User: What chemical problem does this site on Csm2, a CRISPR system Cms protein from Bacillota, pose for a minibinder?

Target: MVKLNELTYVTQAENVIKNLEKDRYGNIYLTTSKIRNLLGMISEIYNEAAHETGAELSIDLQSRIQYLKLRFVYEAGRKRAVKDFVEKAGILQYIDHIGKSRDGFLLFCKYMEALVAYHKYYGGRD

Starting binder: DDDYDDEDDEEFIEYMDALHRPLAAFFKEVRDGLSDEELEEKAEKILDKILEQIDDDDDRKMLRSIFEELYDMFKKIFQ

Structure prediction before any mutation:
Amino acid sequence: MVKLNELTYVTQAENVIKNLEKDRYGNIYLTTSKIRNLLGMISEIYNEAAHETGAELSIDLQSRIQYLKLRFVYEAGRKRAVKDFVEKAGILQYIDHIGKSRDGFLLFCKYMEALVAYHKYYGGRD
Amino acid sequence: DDDYDDEDDEEFIEYMDALHRPLAAFFKEVRDGLSDEELEEKAEKILDKILEQIDDDDDRKMLRSIFEELYDMFKKIFQ
């Protein structure tokens, strides 16, 4: 498994989006609305993590990241396009690798933003 | 086939969030001295309030499954 790092996460995000499932017309099944909703789950946690100090996330933030993981699992179980995205992006694995690391979570957030950016770039539908 | 129903998904997600917020608050405030049974009983009351709003049996079963995952997670994190 490839770990996220500051030098490669953008290229990794691009490769994930380029390989998402597409319909017979070449349109990515995962909609822009859905990927933005998935990113929205993260934004409040990100804001709080950015304002904390120290190398470890607070217990509160760690618990909220685990809830985020559960939300991804639930959404993936209900929609094939979300399951495809979660699996190819390695979302659950990367959440597990965050552990208590504040910097690890912040890098995960950057990765999520890159995924959204490339989804829009490659013609994600609204 | 894409099993996508935006309206139902958003409502159920709101139930998930409505369960998570008070459960998180409960575990942050819980003090030493509660037995495992007392802890579970109090947490179950939170779930019951949300279930009162849900008529669909499948949705009720799913939310209970989510509750069990959250409860186990919080117990592990906050002991």
């Amino acid at each position: 498994m490839v770990k996220l790092n500051e030098l490669t996460y953008v290229t990794q995000a691009e490769n994930v989006i380029k390989n998402l499932e597409k319909d017979r017309y070449g349109n990515i099944y995962l909609t822009t609305s859905k990927i933005r909703n998935l990113l929205g789950m993260i934004s409040e946690i990100y804001n709080e993590a950015a304002h904390e100090t120290g190398a470890e996330l607070s217990i509160d933030l760690q618990s909220r990241i685990q809830y985020l993981k559960l939300r991804f699992v639930y959404e993936a179980g209900r929609k094939r396009a979300v399951k495809d995205f979660v699996e190819k992006a390695g979302i659950l694995q990367y959440i597990d690798h965050i552990g208590k690391s504040r910097d690890g979570f912040l890098l995960f957030c950057k990765y999520m933003e890159a995924l959204v950016a490339y989804h829009k770039y490659y013609g994600g539908r609204d | 086939d894409d099993d996508y129903d935006d309206e139902d998904d958003e409502e159920f997600i709101e139930y998930m969030d409505a369960l998570h917020r008070p459960l998180a608050a409960f575990f942050k405030e819980v003090r030493d001295g509660l037995s495992d049974e007392e802890l579970e009983e109090k947490a179950e009351k939170i779930l019951d309030k949300i279930l009162e709003q849900i008529d669909d049996d499948d949705d009720r079963k799913m939310l209970r499954s989510i509750f069990e995952e959250l409860y186990d997670m919080f117990k592990k994190i906050f002991q």

Expert: The site is mostly helical and mixes oily and charged side chains. A binder must cover the target's Tyr67, Leu70 and Tyr74 while accommodating acidic Asp60 and Glu75 and basic Arg64, Arg71, Arg78 and Lys79. All structures and binding changes here are model predictions, not observations.

Each design is compared with the template, the best so far. Changed residues always belong to the binder, and the partners they touch belong to the target.

User: What about tryptophan in place of Phe12, which rests against Tyr74 from the first helix?

Expert: It ranks lower, with no reliable placement on the target. The larger ring may not fit beside Tyr74.

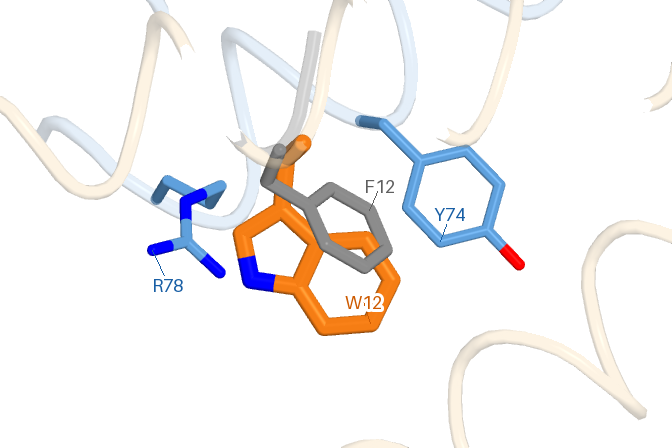
Tryptophan (orange) in place of Phe12 (gray), with target Tyr74 and Arg78 (blue). In every panel, a dashed line is a polar contact in that particular model; the text follows the consensus of the predictions, so the two can differ.

User: Next come valine in place of Ile13, glutamate in place of Asp17, lysine in place of Glu69 and glutamine in place of Phe78. Ile13 touches Glu75, Asp17 bonds to Tyr67 and Arg71, Glu69 meets Leu70, and Phe78 meets Ile59.

Expert: This is a poorer predicted binder, and its position is uncertain. Lost packing or an overlong acid at 17 could be responsible.

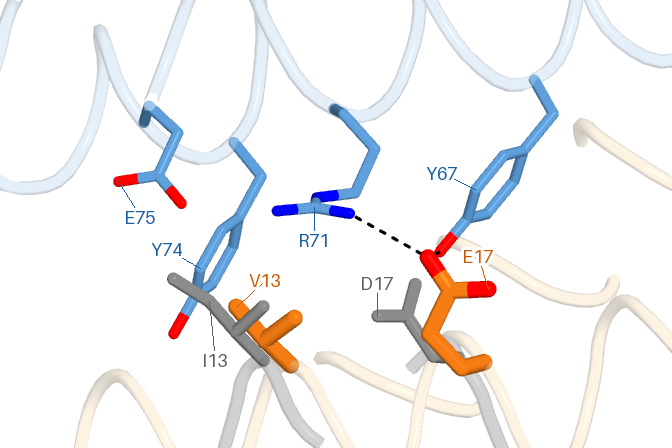
Glutamate in place of Asp17 and valine in place of Ile13, with target Tyr67, Arg71, Tyr74 and Glu75.

User: And histidine in place of Asp2 with glycine in place of Glu37? Neither original, in the opening loop or second helix, has a steady partner.

Expert: The ranking is about the same. Neither replacement engages the target, which probably explains the tolerance.

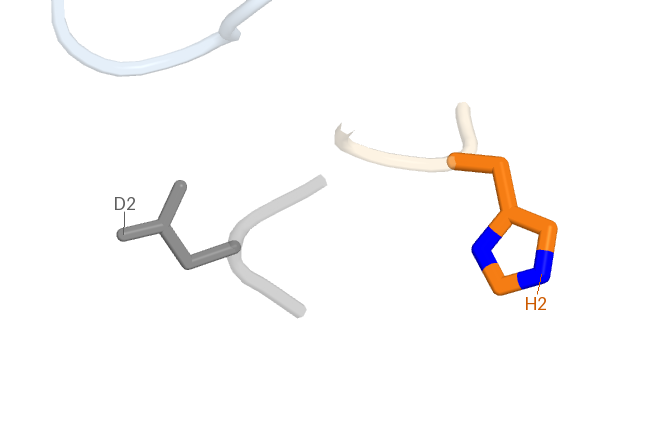
Histidine in place of Asp2, with the old binder overlaid on the new pose.

User: Take histidine in place of Asp3, asparagine in place of Tyr4, glutamate in place of Ile13 and asparagine in place of Met73. Asp3 makes a backbone hydrogen bond with Lys79, which Tyr4 grazes; Ile13 touches Glu75, and Met73 touches Gln66.

Expert: That ranks far worse and cannot be placed confidently. An acid at 13 might repel Glu75, though no change is isolated.

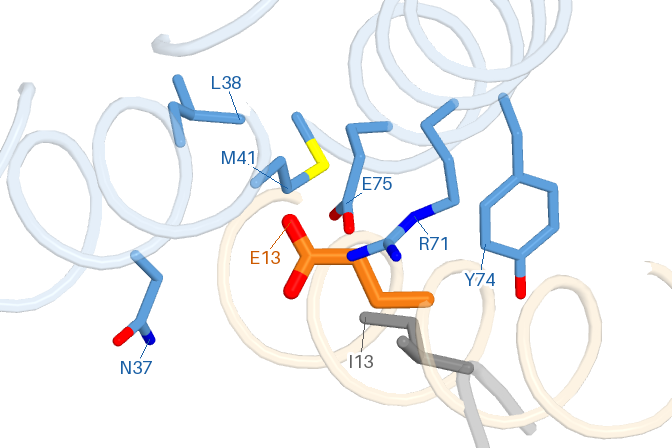
Glutamate in place of Ile13, overlaid on the earlier pose, with target Arg71, Tyr74 and Glu75 among its neighbors.

User: How about glutamate in place of Asp3, beside Lys79, and serine in place of Asp17, which hydrogen-bonds to Tyr67 and forms a salt bridge with Arg71?

Expert: It is a much poorer predicted binder, without a dependable pose. Neutral serine cannot keep the salt bridge, a plausible cause, although position 3 may contribute.

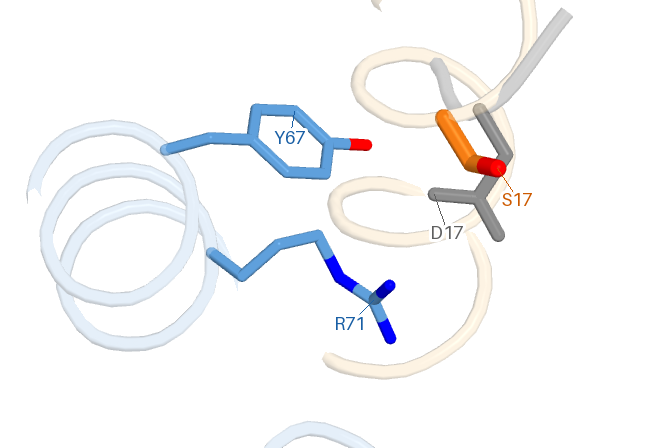
Serine in place of Asp17, overlaid on the earlier pose, with target Tyr67 and Arg71.

User: Consider glutamate in place of Lys28, lysine in place of Ile66, aspartate in place of Glu69 and alanine in place of Leu70. Lys28 pairs with Asp60; the others, on the third helix, cover the target's Tyr74, Leu70 and Tyr67.

Expert: The design ranks far lower, with no convincing pose. It probably both sets an acid against Asp60 and strips oily cover from the central patch.

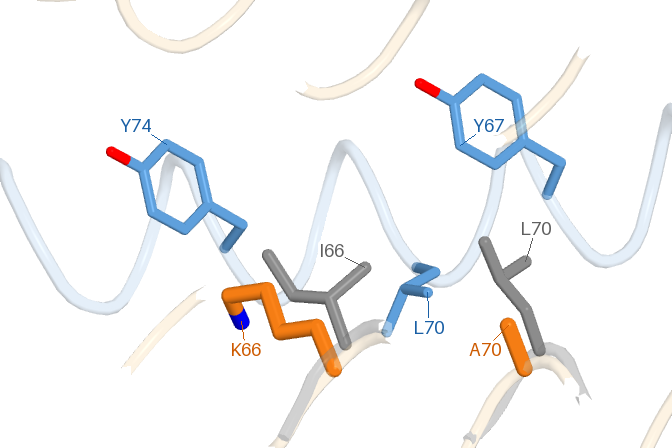
Lysine in place of Ile66 and alanine in place of Leu70, overlaid on the earlier pose, with target Tyr67, Leu70 and Tyr74.

User: What of leucine in place of Tyr4, alanine in place of Asp9, valine in place of Ile77 and tyrosine in place of Phe78? Tyr4 grazes Lys79, Asp9 bridges Arg78 and Lys79, Ile77 meets Ser63, and Phe78 meets Ile59.

Expert: It ranks about level with the template. Ala9 only brushes Tyr74 and Arg78, Val77 meets Ile59, and Leu4 and Tyr78 lack steady partners. New packing by binder Ile13, Met16 and Met73 may offset the lost salt bridges.

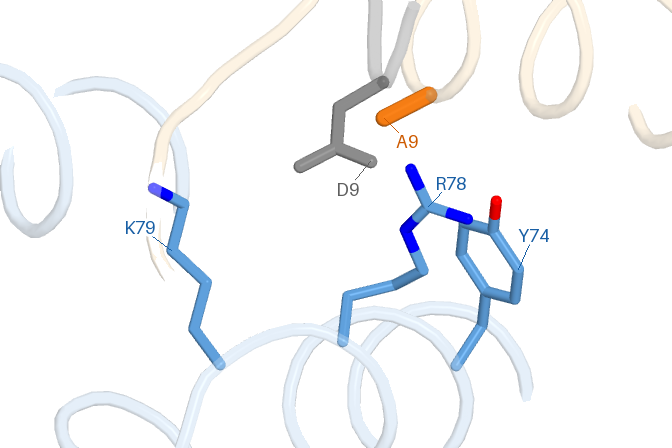
Alanine in place of Asp9, with target Tyr74, Arg78 and Lys79.

User: And methionine in place of His20, which lies against Tyr67?

Expert: The ranking is far worse and the placement unreliable. A flexible chain may substitute poorly for a flat ring against tyrosine.

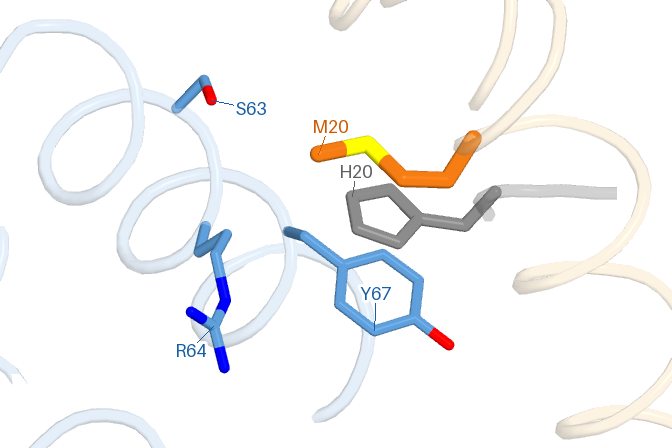
Methionine in place of His20, with target Ser63, Arg64 and Tyr67.

User: Now histidine in place of Asp2, asparagine in place of Asp9, phenylalanine in place of His20 and arginine in place of Ala24. Asp9 bridges Arg78 and Lys79, His20 touches Tyr67, and the others have no steady contact.

Expert: This is a better predicted binder, and the new template carries all four changes. Phe20 packs against Arg64 and Tyr67. Arg24 forms a salt bridge with Asp60 and lies along Arg64 despite their like charges. Asn9 hydrogen-bonds to Tyr74, while His2 skims Arg78, Lys79 and Arg80. Broader coverage probably helps, but the credit cannot be divided.

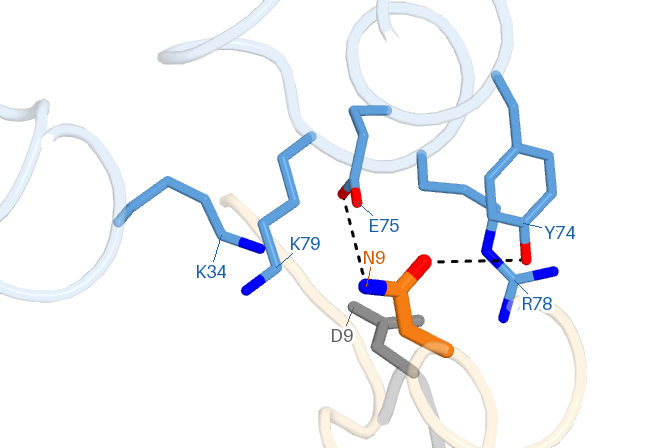
Asparagine in place of Asp9, with target Lys34, Tyr74, Glu75, Arg78 and Lys79.

User: What about valine in place of Phe12, against Tyr74, with phenylalanine in place of Glu69, against Leu70?

Expert: It ranks much lower, with no trustworthy pose. Valine may leave a gap, or the new ring may crowd the target's Leu70.

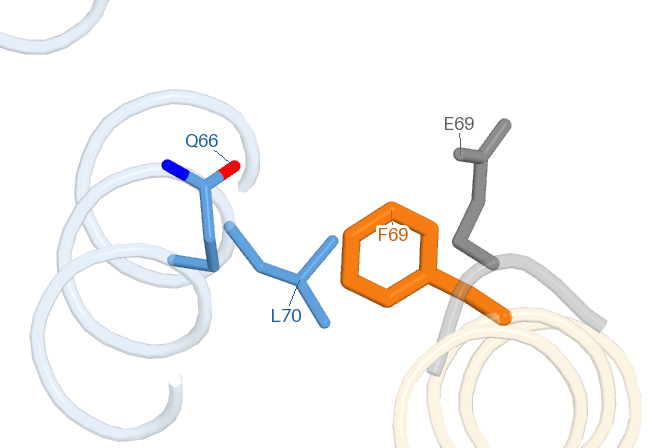
Phenylalanine in place of Glu69, with target Gln66 and Leu70.

User: And isoleucine in place of Phe20, which contacts Arg64 and Tyr67?

Expert: Far worse is how it ranks, and the model cannot settle its position. Isoleucine, like methionine, is oily but ringless, suggesting that this spot wants a flat aromatic face.

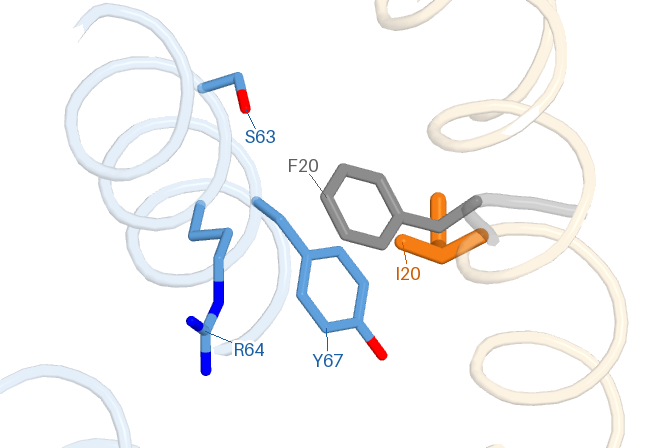
Isoleucine in place of Phe20, with target Ser63, Arg64 and Tyr67.

User: How does isoleucine in place of Glu69, against the target's Leu70, fare?

Expert: It ranks higher and becomes the template. Ile69 keeps that partner, and hydrocarbon probably suits leucine better than an acid does. Farther off, binder Asp3 gains a hydrogen bond to Arg80's backbone, Tyr4 gains a backbone bond with Arg78, and Asn9 packs against Arg78. The local contact doesn't explain those shifts.

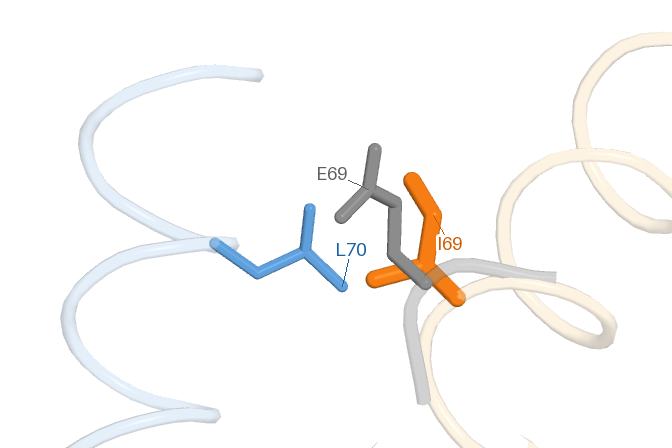
Isoleucine in place of Glu69, with target Leu70.

User: Next is methionine in place of Asp17, partner of Tyr67 and Arg71, with leucine in place of Met73, which touches Ser63 and Gln66.

Expert: The result is a far poorer predicted binder of uncertain placement. Methionine cannot reproduce aspartate's side-chain bonds, though Leu73 could also be at fault.

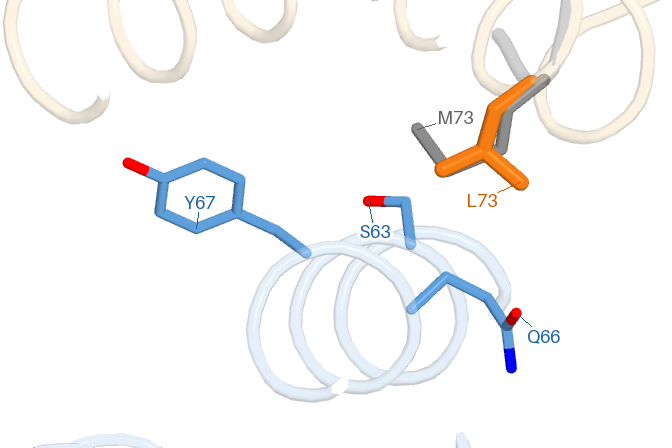
Leucine in place of Met73, overlaid on the earlier pose, with target Ser63, Gln66 and Tyr67.

User: What about glutamine in place of Asp3, which now touches Lys79 and bonds to Arg80's backbone?

Expert: That ranks worse. Gln3 finds no steady partner, and binder Tyr4 loses its hold on Arg78 and Lys79. The short acid seems to secure the loop against this basic stretch.

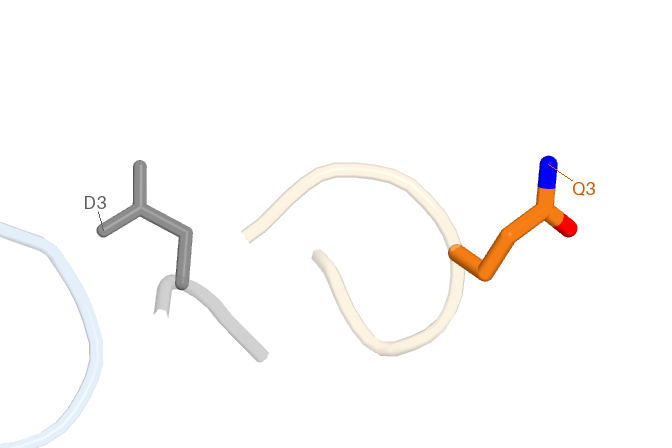
Glutamine in place of Asp3, with the old binder overlaid on the new pose.

User: And phenylalanine in place of Met16 with tyrosine in place of Leu70? Met16 spans Tyr67, Arg71 and Tyr74, and the binder's Leu70 meets the target's Leu70.

Expert: It ranks far lower, and its pose is doubtful. Bulky rings may overfill the center of the interface.

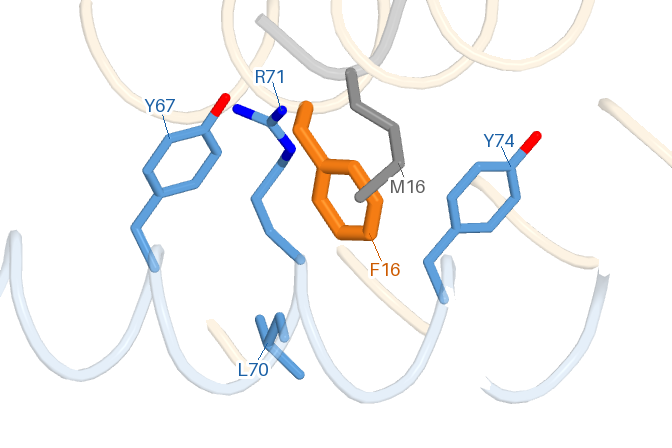
Phenylalanine in place of Met16, with target Tyr67, Leu70, Arg71 and Tyr74.

User: Take leucine in place of Lys28, which forms a salt bridge with Asp60, and glutamate in place of Met62, which currently has no steady partner.

Expert: The pair ranks better, and both enter the template. Leu28 still packs against Asp60, Glu62 forms a salt bridge with Arg78, and binder Met16 shifts from Arg71 toward the target's Leu70. The new charge pair may help, while Arg24 probably makes the lysine dispensable, but neither change is isolated.

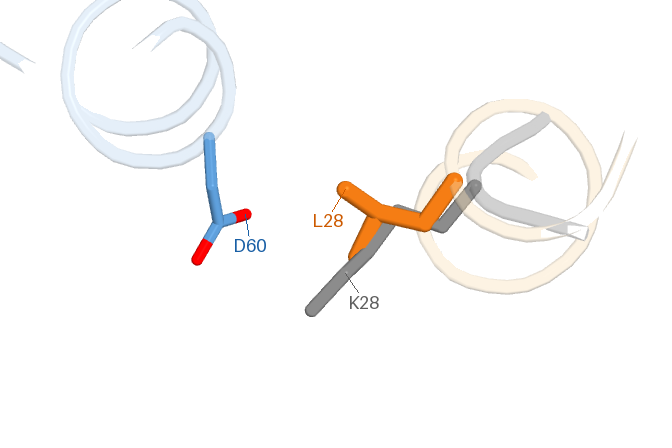
Leucine in place of Lys28, with target Asp60.

User: Consider methionine in place of Phe20, glutamine in place of Glu62, asparagine in place of Phe74 and valine in place of Phe78. The originals contact, respectively, Arg64 and Tyr67, Arg78, Ser63, and Ile59.

Expert: This is a much poorer predicted binder. Met20 keeps only Tyr67, Gln62 trades the salt bridge for packing on Tyr74, Asn74 hydrogen-bonds to Ser63, and Val78 disengages. The opening loop also loses contacts. New hydrogen bonds apparently cannot repay these losses.

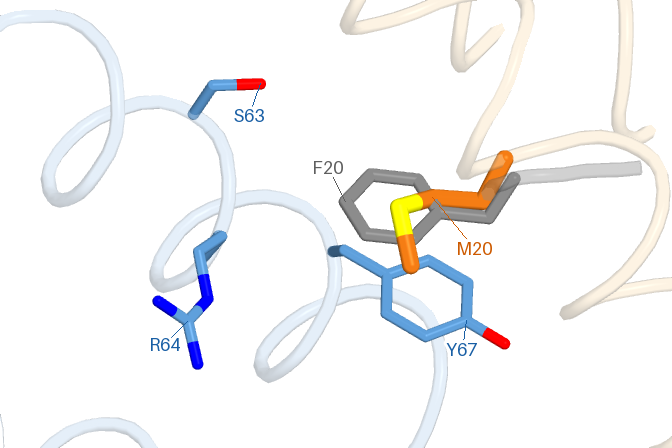
Methionine in place of Phe20, with target Ser63, Arg64 and Tyr67.

User: And arginine in place of Tyr4, which holds Arg78 and Lys79, with isoleucine in place of Leu70, opposite the target's Leu70?

Expert: It ranks lower. Ile70 keeps its partner and adds Tyr67, but Arg4 has no steady contact, and binder Asp3 loses its bond to Arg80. The basic stretch may repel the added positive charge.

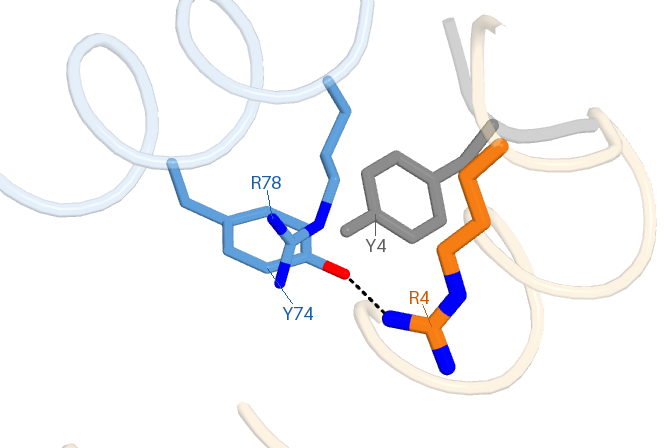
Arginine in place of Tyr4, with target Tyr74 and Arg78.

User: Which design is best overall, and what does this target want?

Expert: The template that gained Leu28 and Glu62 is best, also carrying His2, Asn9, Phe20, Arg24 and Ile69. It ranks far above the start, with a confidently predicted interface.

Final binder: DHDYDDEDNEEFIEYMDALFRPLRAFFLEVRDGLSDEELEEKAEKILDKILEQIDDDDDRKELRSIFEILYDMFKKIFQ

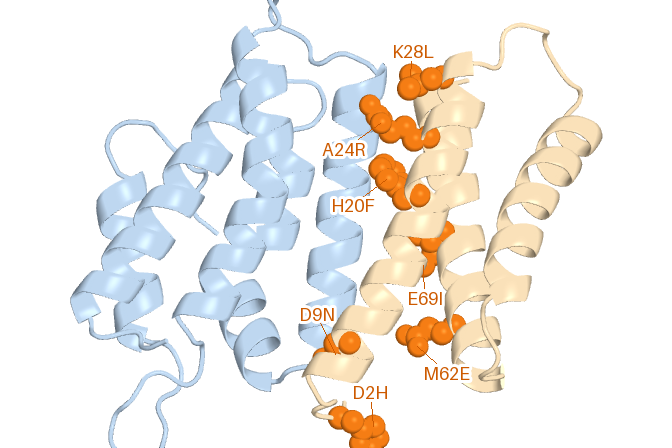
The final complex, with the target pale blue, the binder pale orange and side chains differing from the start as orange spheres.

The predictions favor a close-fitting oily center: binder Phe12, Ile13, Met16, Ile66, Ile69 and Leu70 covering the target's Tyr67, Leu70 and Tyr74. They favor an aromatic ring at binder position 20 and, on evidence from combined changes, aspartate at 17 for Tyr67 and Arg71.

Around that center they favor complementary charge, with binder Arg24 facing Asp60, Glu62 facing Arg78, and Asp3 and Tyr4 holding the stretch from Arg78 to Arg80. Binder Met73, Phe74, Ile77 and Phe78 cover the helix from Ile59 to Gln66.

They disfavor tryptophan at 12, methionine or isoleucine at 20, and glutamine at 3. Less certainly, they argue against extra bulk or charge in the oily center and positive charge at binder position 4.